Fitting a minibinder to a BTB domain

A surface that mixes exposed hydrocarbon with charged groups poses a chemical problem: a binder must cover the greasy parts without leaving charges buried and unpaired. Our target, a BTB domain-containing protein from Panagrolaimus davidi, offers such a site, built mostly of helices.

Target sequence: MKSWKYTNNIFSQLEAAFKSQDPELFDIVFEIEGKKLYADKLILSINSSTFKSMLSDRWISKNNSIKIETYKFEDFKELLTFIYSGECNLTS

The starting design, an 89-residue minibinder: SSLDKSIDNLVEVALELTEEPKSPKDYEELKSAARNFIKALQAMMKDPDSEEAEKNDDKAFDRLKKVLKKLGIKAPPFIYLVMKIAKSN

The predicted pose of the binder on its target:
């Protein structure tokens, strides 16, 4: 597994992993309108101070879903999909 | 520098999210591995056909994976973010 071509392939793999929603690949879960959405603490925390504050609690895990009551499921999924697409700016 | 600040932030956040306390030596080791890999990636982006750049990239990637495993940090999300930093700087 060598070269920067491999590293470009890992971009595709991370985004594809998110789209799969395989619970084994992630370390947190949200619950919106009774539906689950899995994600990585690191990916969300680096891209948003709000997520960083929310996810810094050591009690947050896949065993305890984080309820989101201010979004519709599709809107929250779109937000996370945008973050995982790599188009998110780290500045705000 | 902007690059060093981005690396520091990534490493700090990544280590803060782990469940076990980490030493200052762990911070420096991860920063060093991340910086080395970023520099190797940037050299590959400048000269994609260089065999030396490819060899350095492979070594830096292997070292970073080992450090991440030792520290209990999942490699795919961390590597993704390191590559973003490399492309942005």
């Amino acid at each position: 597994m060598k070269s920067w071509k491999y590293t470009n392939n890992i971009f595709s793999q991370l985004e594809a992993a998110f789209k799969s929603q395989d619970p084994e690949l992630f370390d947190i879960v949200f619950e919106i309108e009774g539906k689950k959405l899995y994600a990585d603490k690191l990916i969300l925390s680096i891209n948003s101070s709000t997520f960083k504050s929310m996810l810094s609690d050591r009690w947050i895990s896949k065993n305890n879903s984080i309820k989101i009551e201010t979004y519709k499921f599709e809107d929250f999924k779109e937000l996370l999909t945008f973050i995982y697409s790599g188009e998110c700016n780290l500045t705000s | 520098s902007s690059l060093d600040k981005s690396i520091d932030n990534l490493v700090e956040v990544a280590l803060e999210l782990t469940e076990e306390p980490k030493s200052p030596k762990d911070y420096e080791e991860l920063k060093s591995a991340a910086r080395n890999f970023i520099k190797a990636l940037q050299a590959m982006m400048k000269d994609p056909d260089s065999e030396e750049a490819e060899k350095n990239d492979d070594k830096a990637f292997d070292r970073l994976k080992k450090v991440l495993k030792k520290l209990g940090i999942k490699a795919p999300p961390f590597i993704y973010l390191v590559m973003k930093i490399a492309k942005s700087n």

All structures and binding outcomes here are computed, and none is measured. Each step makes substitutions in the binder and is compared with the template, the best design so far.

We begin with S6->Q and P76->L. S6 has no steady target contact, and P76, in helix 4, only grazes target I10 and L14. Predicted binding is greatly enhanced, and this design becomes the template. Q6 still makes no steady contact, but L76 packs against both target residues, and binder L41, F61 and I79 gain contacts. Leucine probably fills hydrophobic space that proline leaves open, though neither substitution is tested alone.

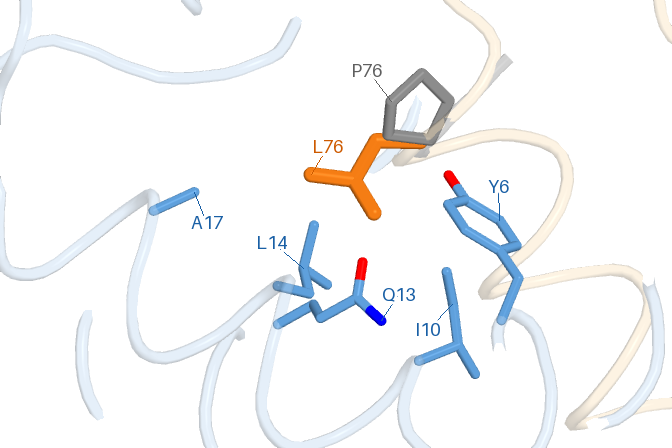
P76->L beside target I10, Q13 and L14, with the old side chain gray, the new one orange and target residues blue. These views use one predicted model apiece and draw its polar contacts as dashes; the text counts only contacts that most of the models share.

Next come K84->W and S88->Y. K84 lies against target F11 and hydrogen-bonds to the backbone of target C88, while S88 has no steady partner. For predicted binding, the pair is harmful. W84 touches target F11, N89 and L90, and Y88 finds nothing. The added bulk may not repay the lost hydrogen bond and the binder's lost contacts with target W4.

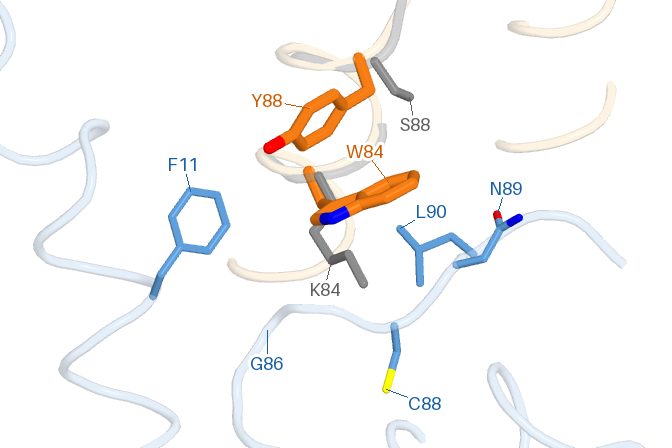
K84->W and S88->Y near target F11, C88, N89 and L90.

Consider L10->R and F37->D, where L10 rests on target L42 and F37 on target T7. The mutant's modelled binding is sharply diminished. R10 shifts to target I46, and D37 has no steady contact. Placing charges where hydrophobic side chains were packed is the likely cost.

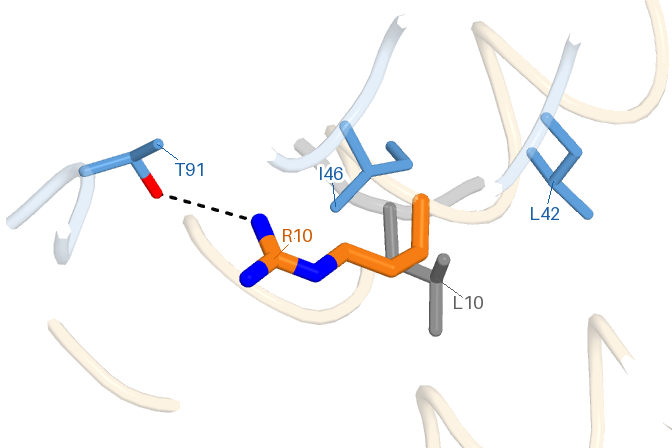
L10->R with target L42 and I46.

In L17->W and K74->Y, the old leucine touches target K41, L42 and L55, and the lysine touches target F26. Swapped into the template, the pair barely alters predicted binding and is not kept. W17 trades target L42 for S56, while Y74 meets target L25 and D27 and hydrogen-bonds to the F26 backbone. Losses around target W4 and T7 may offset these gains.

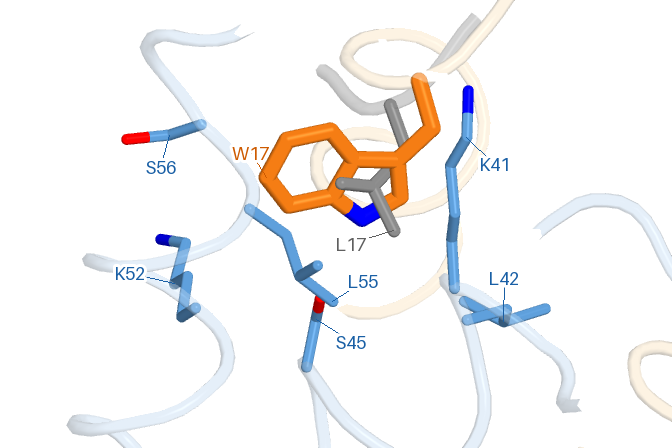
L17->W among target K41, L42, L55 and S56.

Now take A14->V and D57->H. A14 sits on target L42, and D57 hydrogen-bonds to target S3. The pair is a predicted gain for binding, and we carry it forward as the template. V14 stays on target L42, while H57 packs against target S3, W4 and T7 and hydrogen-bonds to T7. A ring that offers both surface and a polar group plausibly suits this partly polar patch, although valine may contribute too.

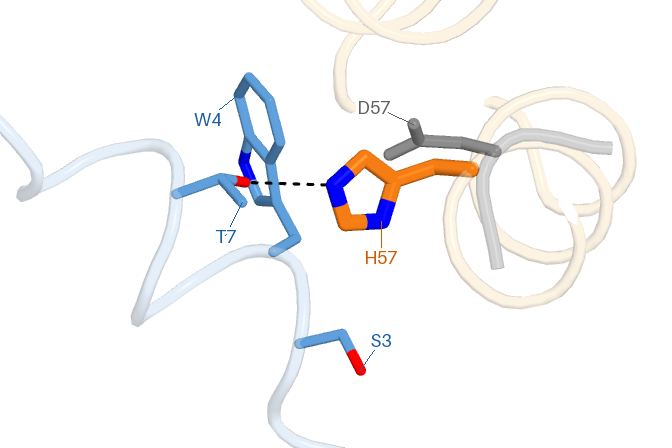
D57->H beside target S3, W4 and T7.

V14->F and E16->Q change the valine on target L42 and the glutamate that forms a salt bridge with target K52. With them, expected affinity falls steeply. The complex cannot be modelled with confidence, so new contacts are unknown. Phenylalanine may be too large here, and neutral glutamine cannot form a salt bridge.

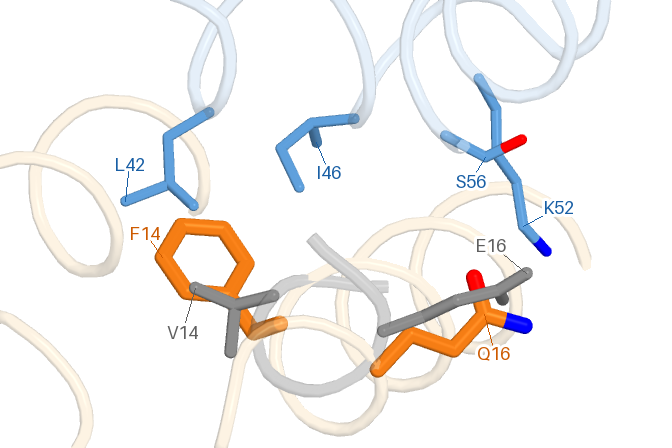
V14->F and E16->Q with target L42, I46 and K52.

Here V13->T and K69->E are examined. V13 touches target S45 and I46, and K69 has no steady contact. Predicted binding is essentially unaffected, and the template stands. T13 keeps both contacts and adds target K52, while E69 stays unengaged. Threonine's branched shape resembles valine's, which probably explains the tolerance.

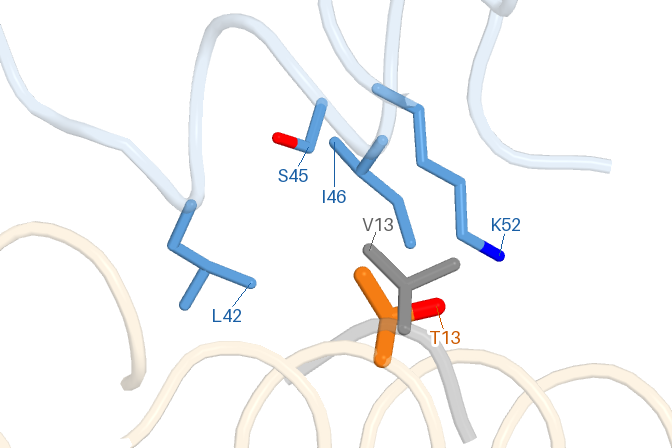
V13->T near target S45, I46 and K52.

Another step pairs V13->T, again at target S45 and I46, with E12->K, whose glutamate has no steady partner. For modelled binding, the pair is inconsequential and is dropped. K12 finds no partner either, and T13 touches target I46 and hydrogen-bonds to target K52. A new hydrogen bond need not help, perhaps because it only replaces one to water.

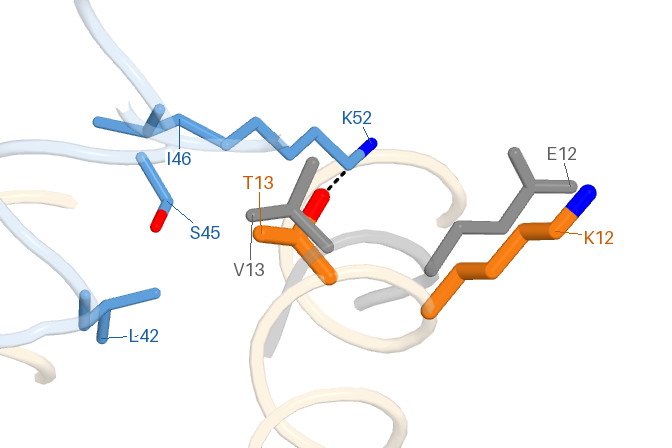
V13->T and E12->K with target I46 and K52.

We turn to L76->E and P77->E. L76 covers target I10, Q13 and L14, and P77 lies on target D40 and I43. In this mutant, predicted binding is greatly diminished. E76 hardly reaches the target, and E77 keeps its neighbors but brings a negative charge close to target D40. Lost packing and repulsion probably outweigh a new salt bridge from binder K74 to that aspartate.

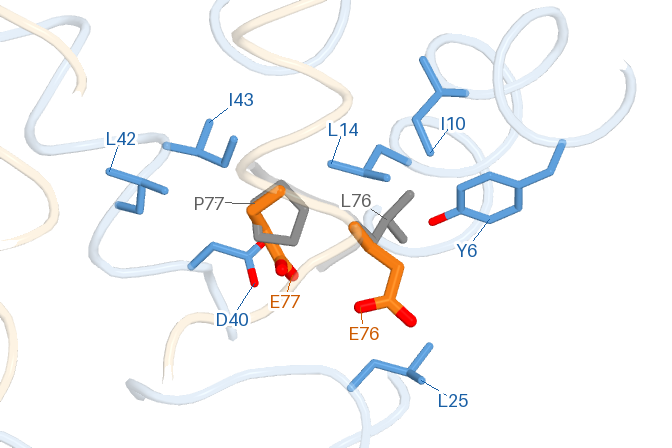
L76->E and P77->E near target I10, L14, D40 and I43.

L10->F and E16->R replace the leucine on target L42 and the salt-bridge partner of target K52. Introduced into the template, they impair predicted binding. F10 has no steady contact, binder F78 also leaves target L42, and R16 sits near the like-charged target R58. Both fit and charge are plausible causes.

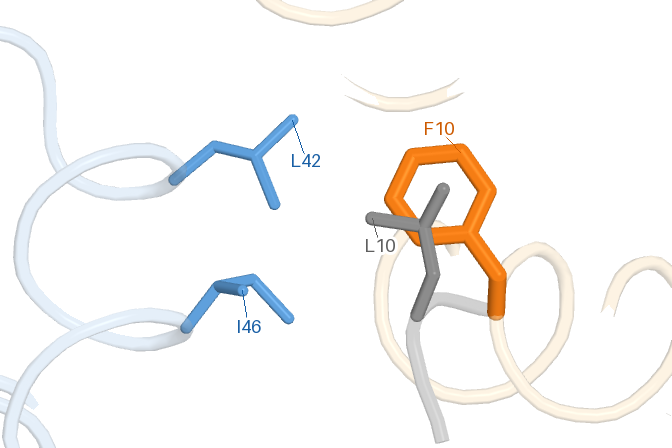
L10->F with target L42 and I46.

Now V13->T accompanies L41->V, with V13 on target S45 and I46 and L41 on target W4. The combination is predicted to be binding-neutral and is not adopted. T13 hydrogen-bonds to target K52, and V41 still reaches target W4, suggesting that a shorter hydrophobic side chain suffices there.

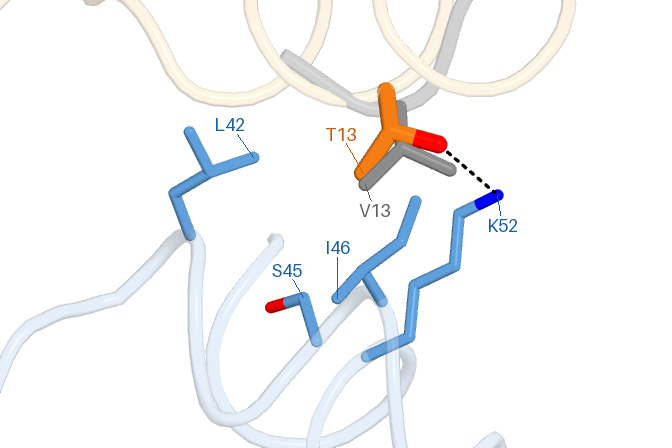
V13->T among target S45, I46 and K52.

Two methionines change in M44->I and M83->I. M44 touches target W4, and M83 spans target W4, T7, I10 and F11. With these substitutions, expected affinity falls. I44 retains its contact, but I83 reaches only target T7 and I10. A short, branched side chain probably cannot match methionine's flexible reach to both aromatic rings.

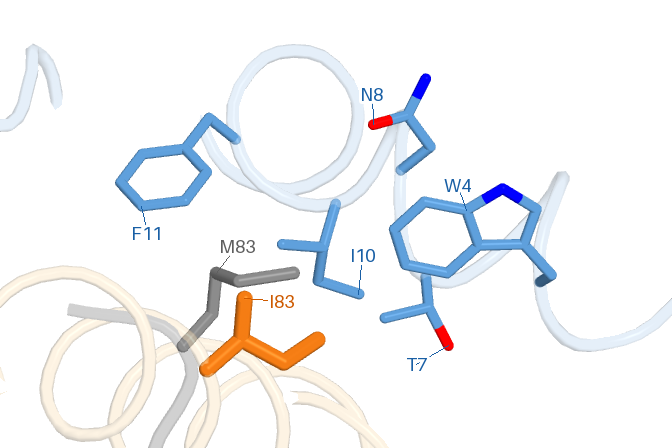
M83->I with target W4, T7, I10 and F11.

Here we examine E16->W and L17->F. E16 pairs with target K52, and L17 touches target K41, L42 and S45. Modelled binding is diminished. W16 hydrogen-bonds to target S56, and F17 exchanges target L42 for L55. Since position 17 tolerated tryptophan earlier, the missing salt bridge is the likelier cause.

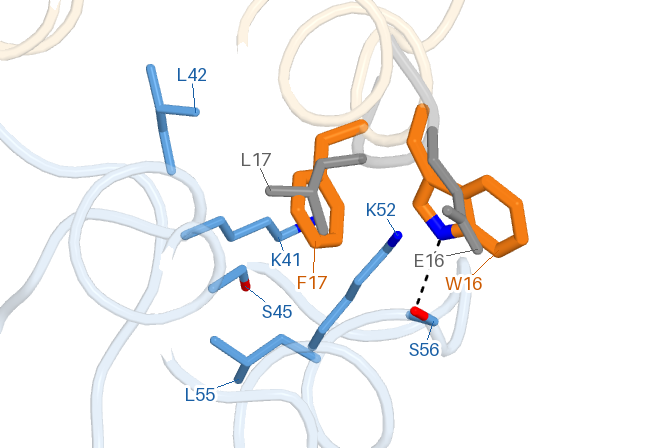
E16->W and L17->F near target K41, K52, L55 and S56.

Next are M44->K and K87->M, where M44 rests on target W4 and K87 on target F11. For predicted binding, the pair is very harmful. K44 only brushes target M1, M87 moves to target T7, and binder L41 also loses target W4. Charge at position 44 may disrupt the packing around that tryptophan, though leaving F11 could matter as well.

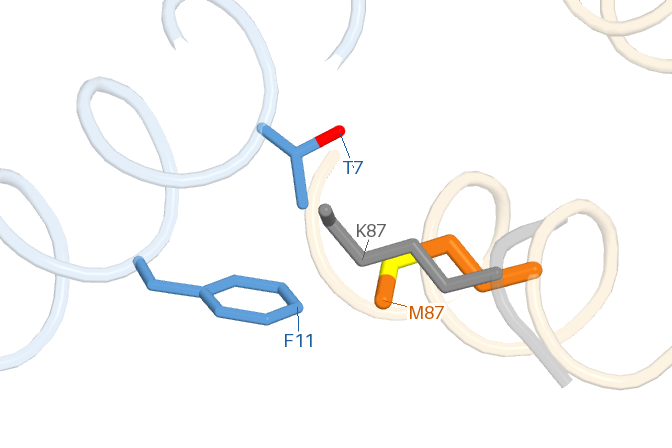
K87->M with target T7 and F11.

In M45->V and K84->E, the methionine scarcely touches target W4, while the lysine contacts target F11 and L90 and hydrogen-bonds to the C88 backbone. The mutant's computed binding is severely diminished. V45 packs on target S3 and W4, but binder M44 and H57 lose that tryptophan, and E84 keeps only target F11. As with W84, the backbone hydrogen bond disappears, a plausible shared cause.

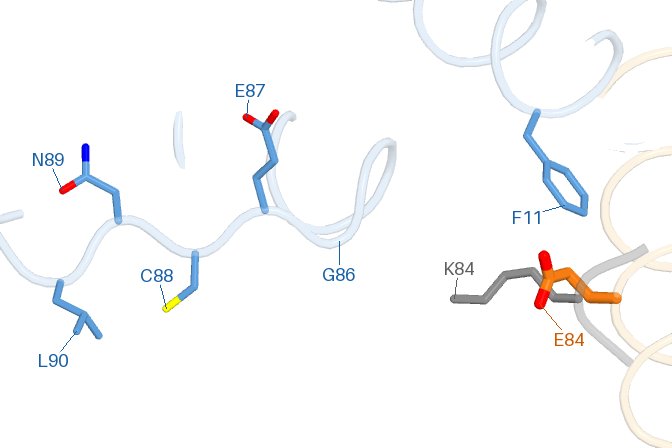
K84->E near target F11, C88 and L90.

Take L17->I and E19->H. L17 lies on target K41, L42 and S45, and E19 only skims target R58 and I60. Placed in the template, they leave predicted binding about the same and are not kept. I17 retains target K41 and L42, and H19 hydrogen-bonds to target K41 and touches R58. The contacts do not explain why these additions bring no benefit.

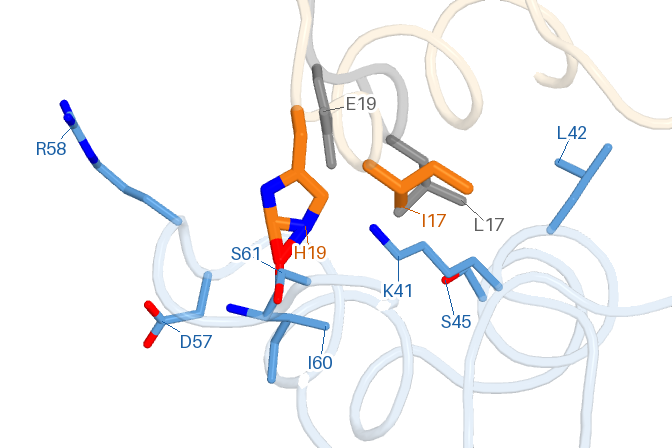
L17->I and E19->H near target K41, L42 and R58.

The best design overall carries S6->Q, A14->V, D57->H and P76->L. Its predicted binding is far better than that of the start, and its interface is modelled with confidence.

Final sequence: SSLDKQIDNLVEVVLELTEEPKSPKDYEELKSAARNFIKALQAMMKDPDSEEAEKNHDKAFDRLKKVLKKLGIKALPFIYLVMKIAKSN

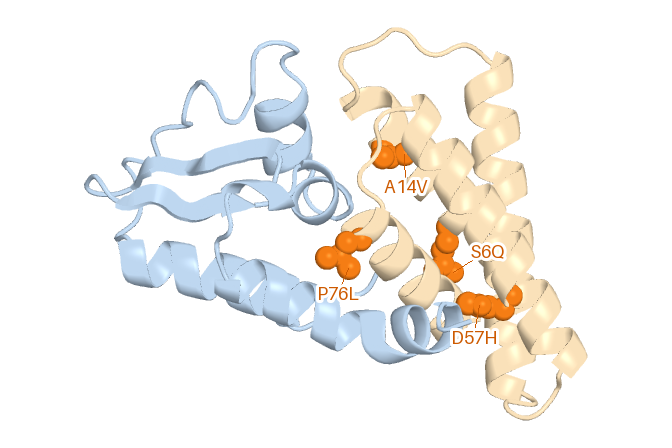
The final complex, with the target pale blue, the binder pale orange and side chains that differ from the start as orange spheres.

What does this target want? Because substitutions came in pairs, single-position preferences are inferences, but the predictions favor a hydrophobic center. Binder helix 4 supplies much of it, with leucine at 76 against target I10 and L14, flexible methionine at 83 reaching target W4 and F11, and the unvaried F78, I79, Y80 and L81. Binder L10 and V14 cover target L42, while F37, L41 and M44 meet target T7 and W4.

Around this center, the predictions favor glutamate at 16 for target K52, histidine at 57 for target T7, lysine at 84 for the target C88 backbone, and lysine at 87 along target F11. Binder positions 13, 17, 41 and 74 allow some variation. The predictions disfavor charges at 10, 37, 44 and 76, an acid at 77 beside target D40, phenylalanine at 10 or 14, and bulk gained at the expense of a salt bridge or backbone hydrogen bond.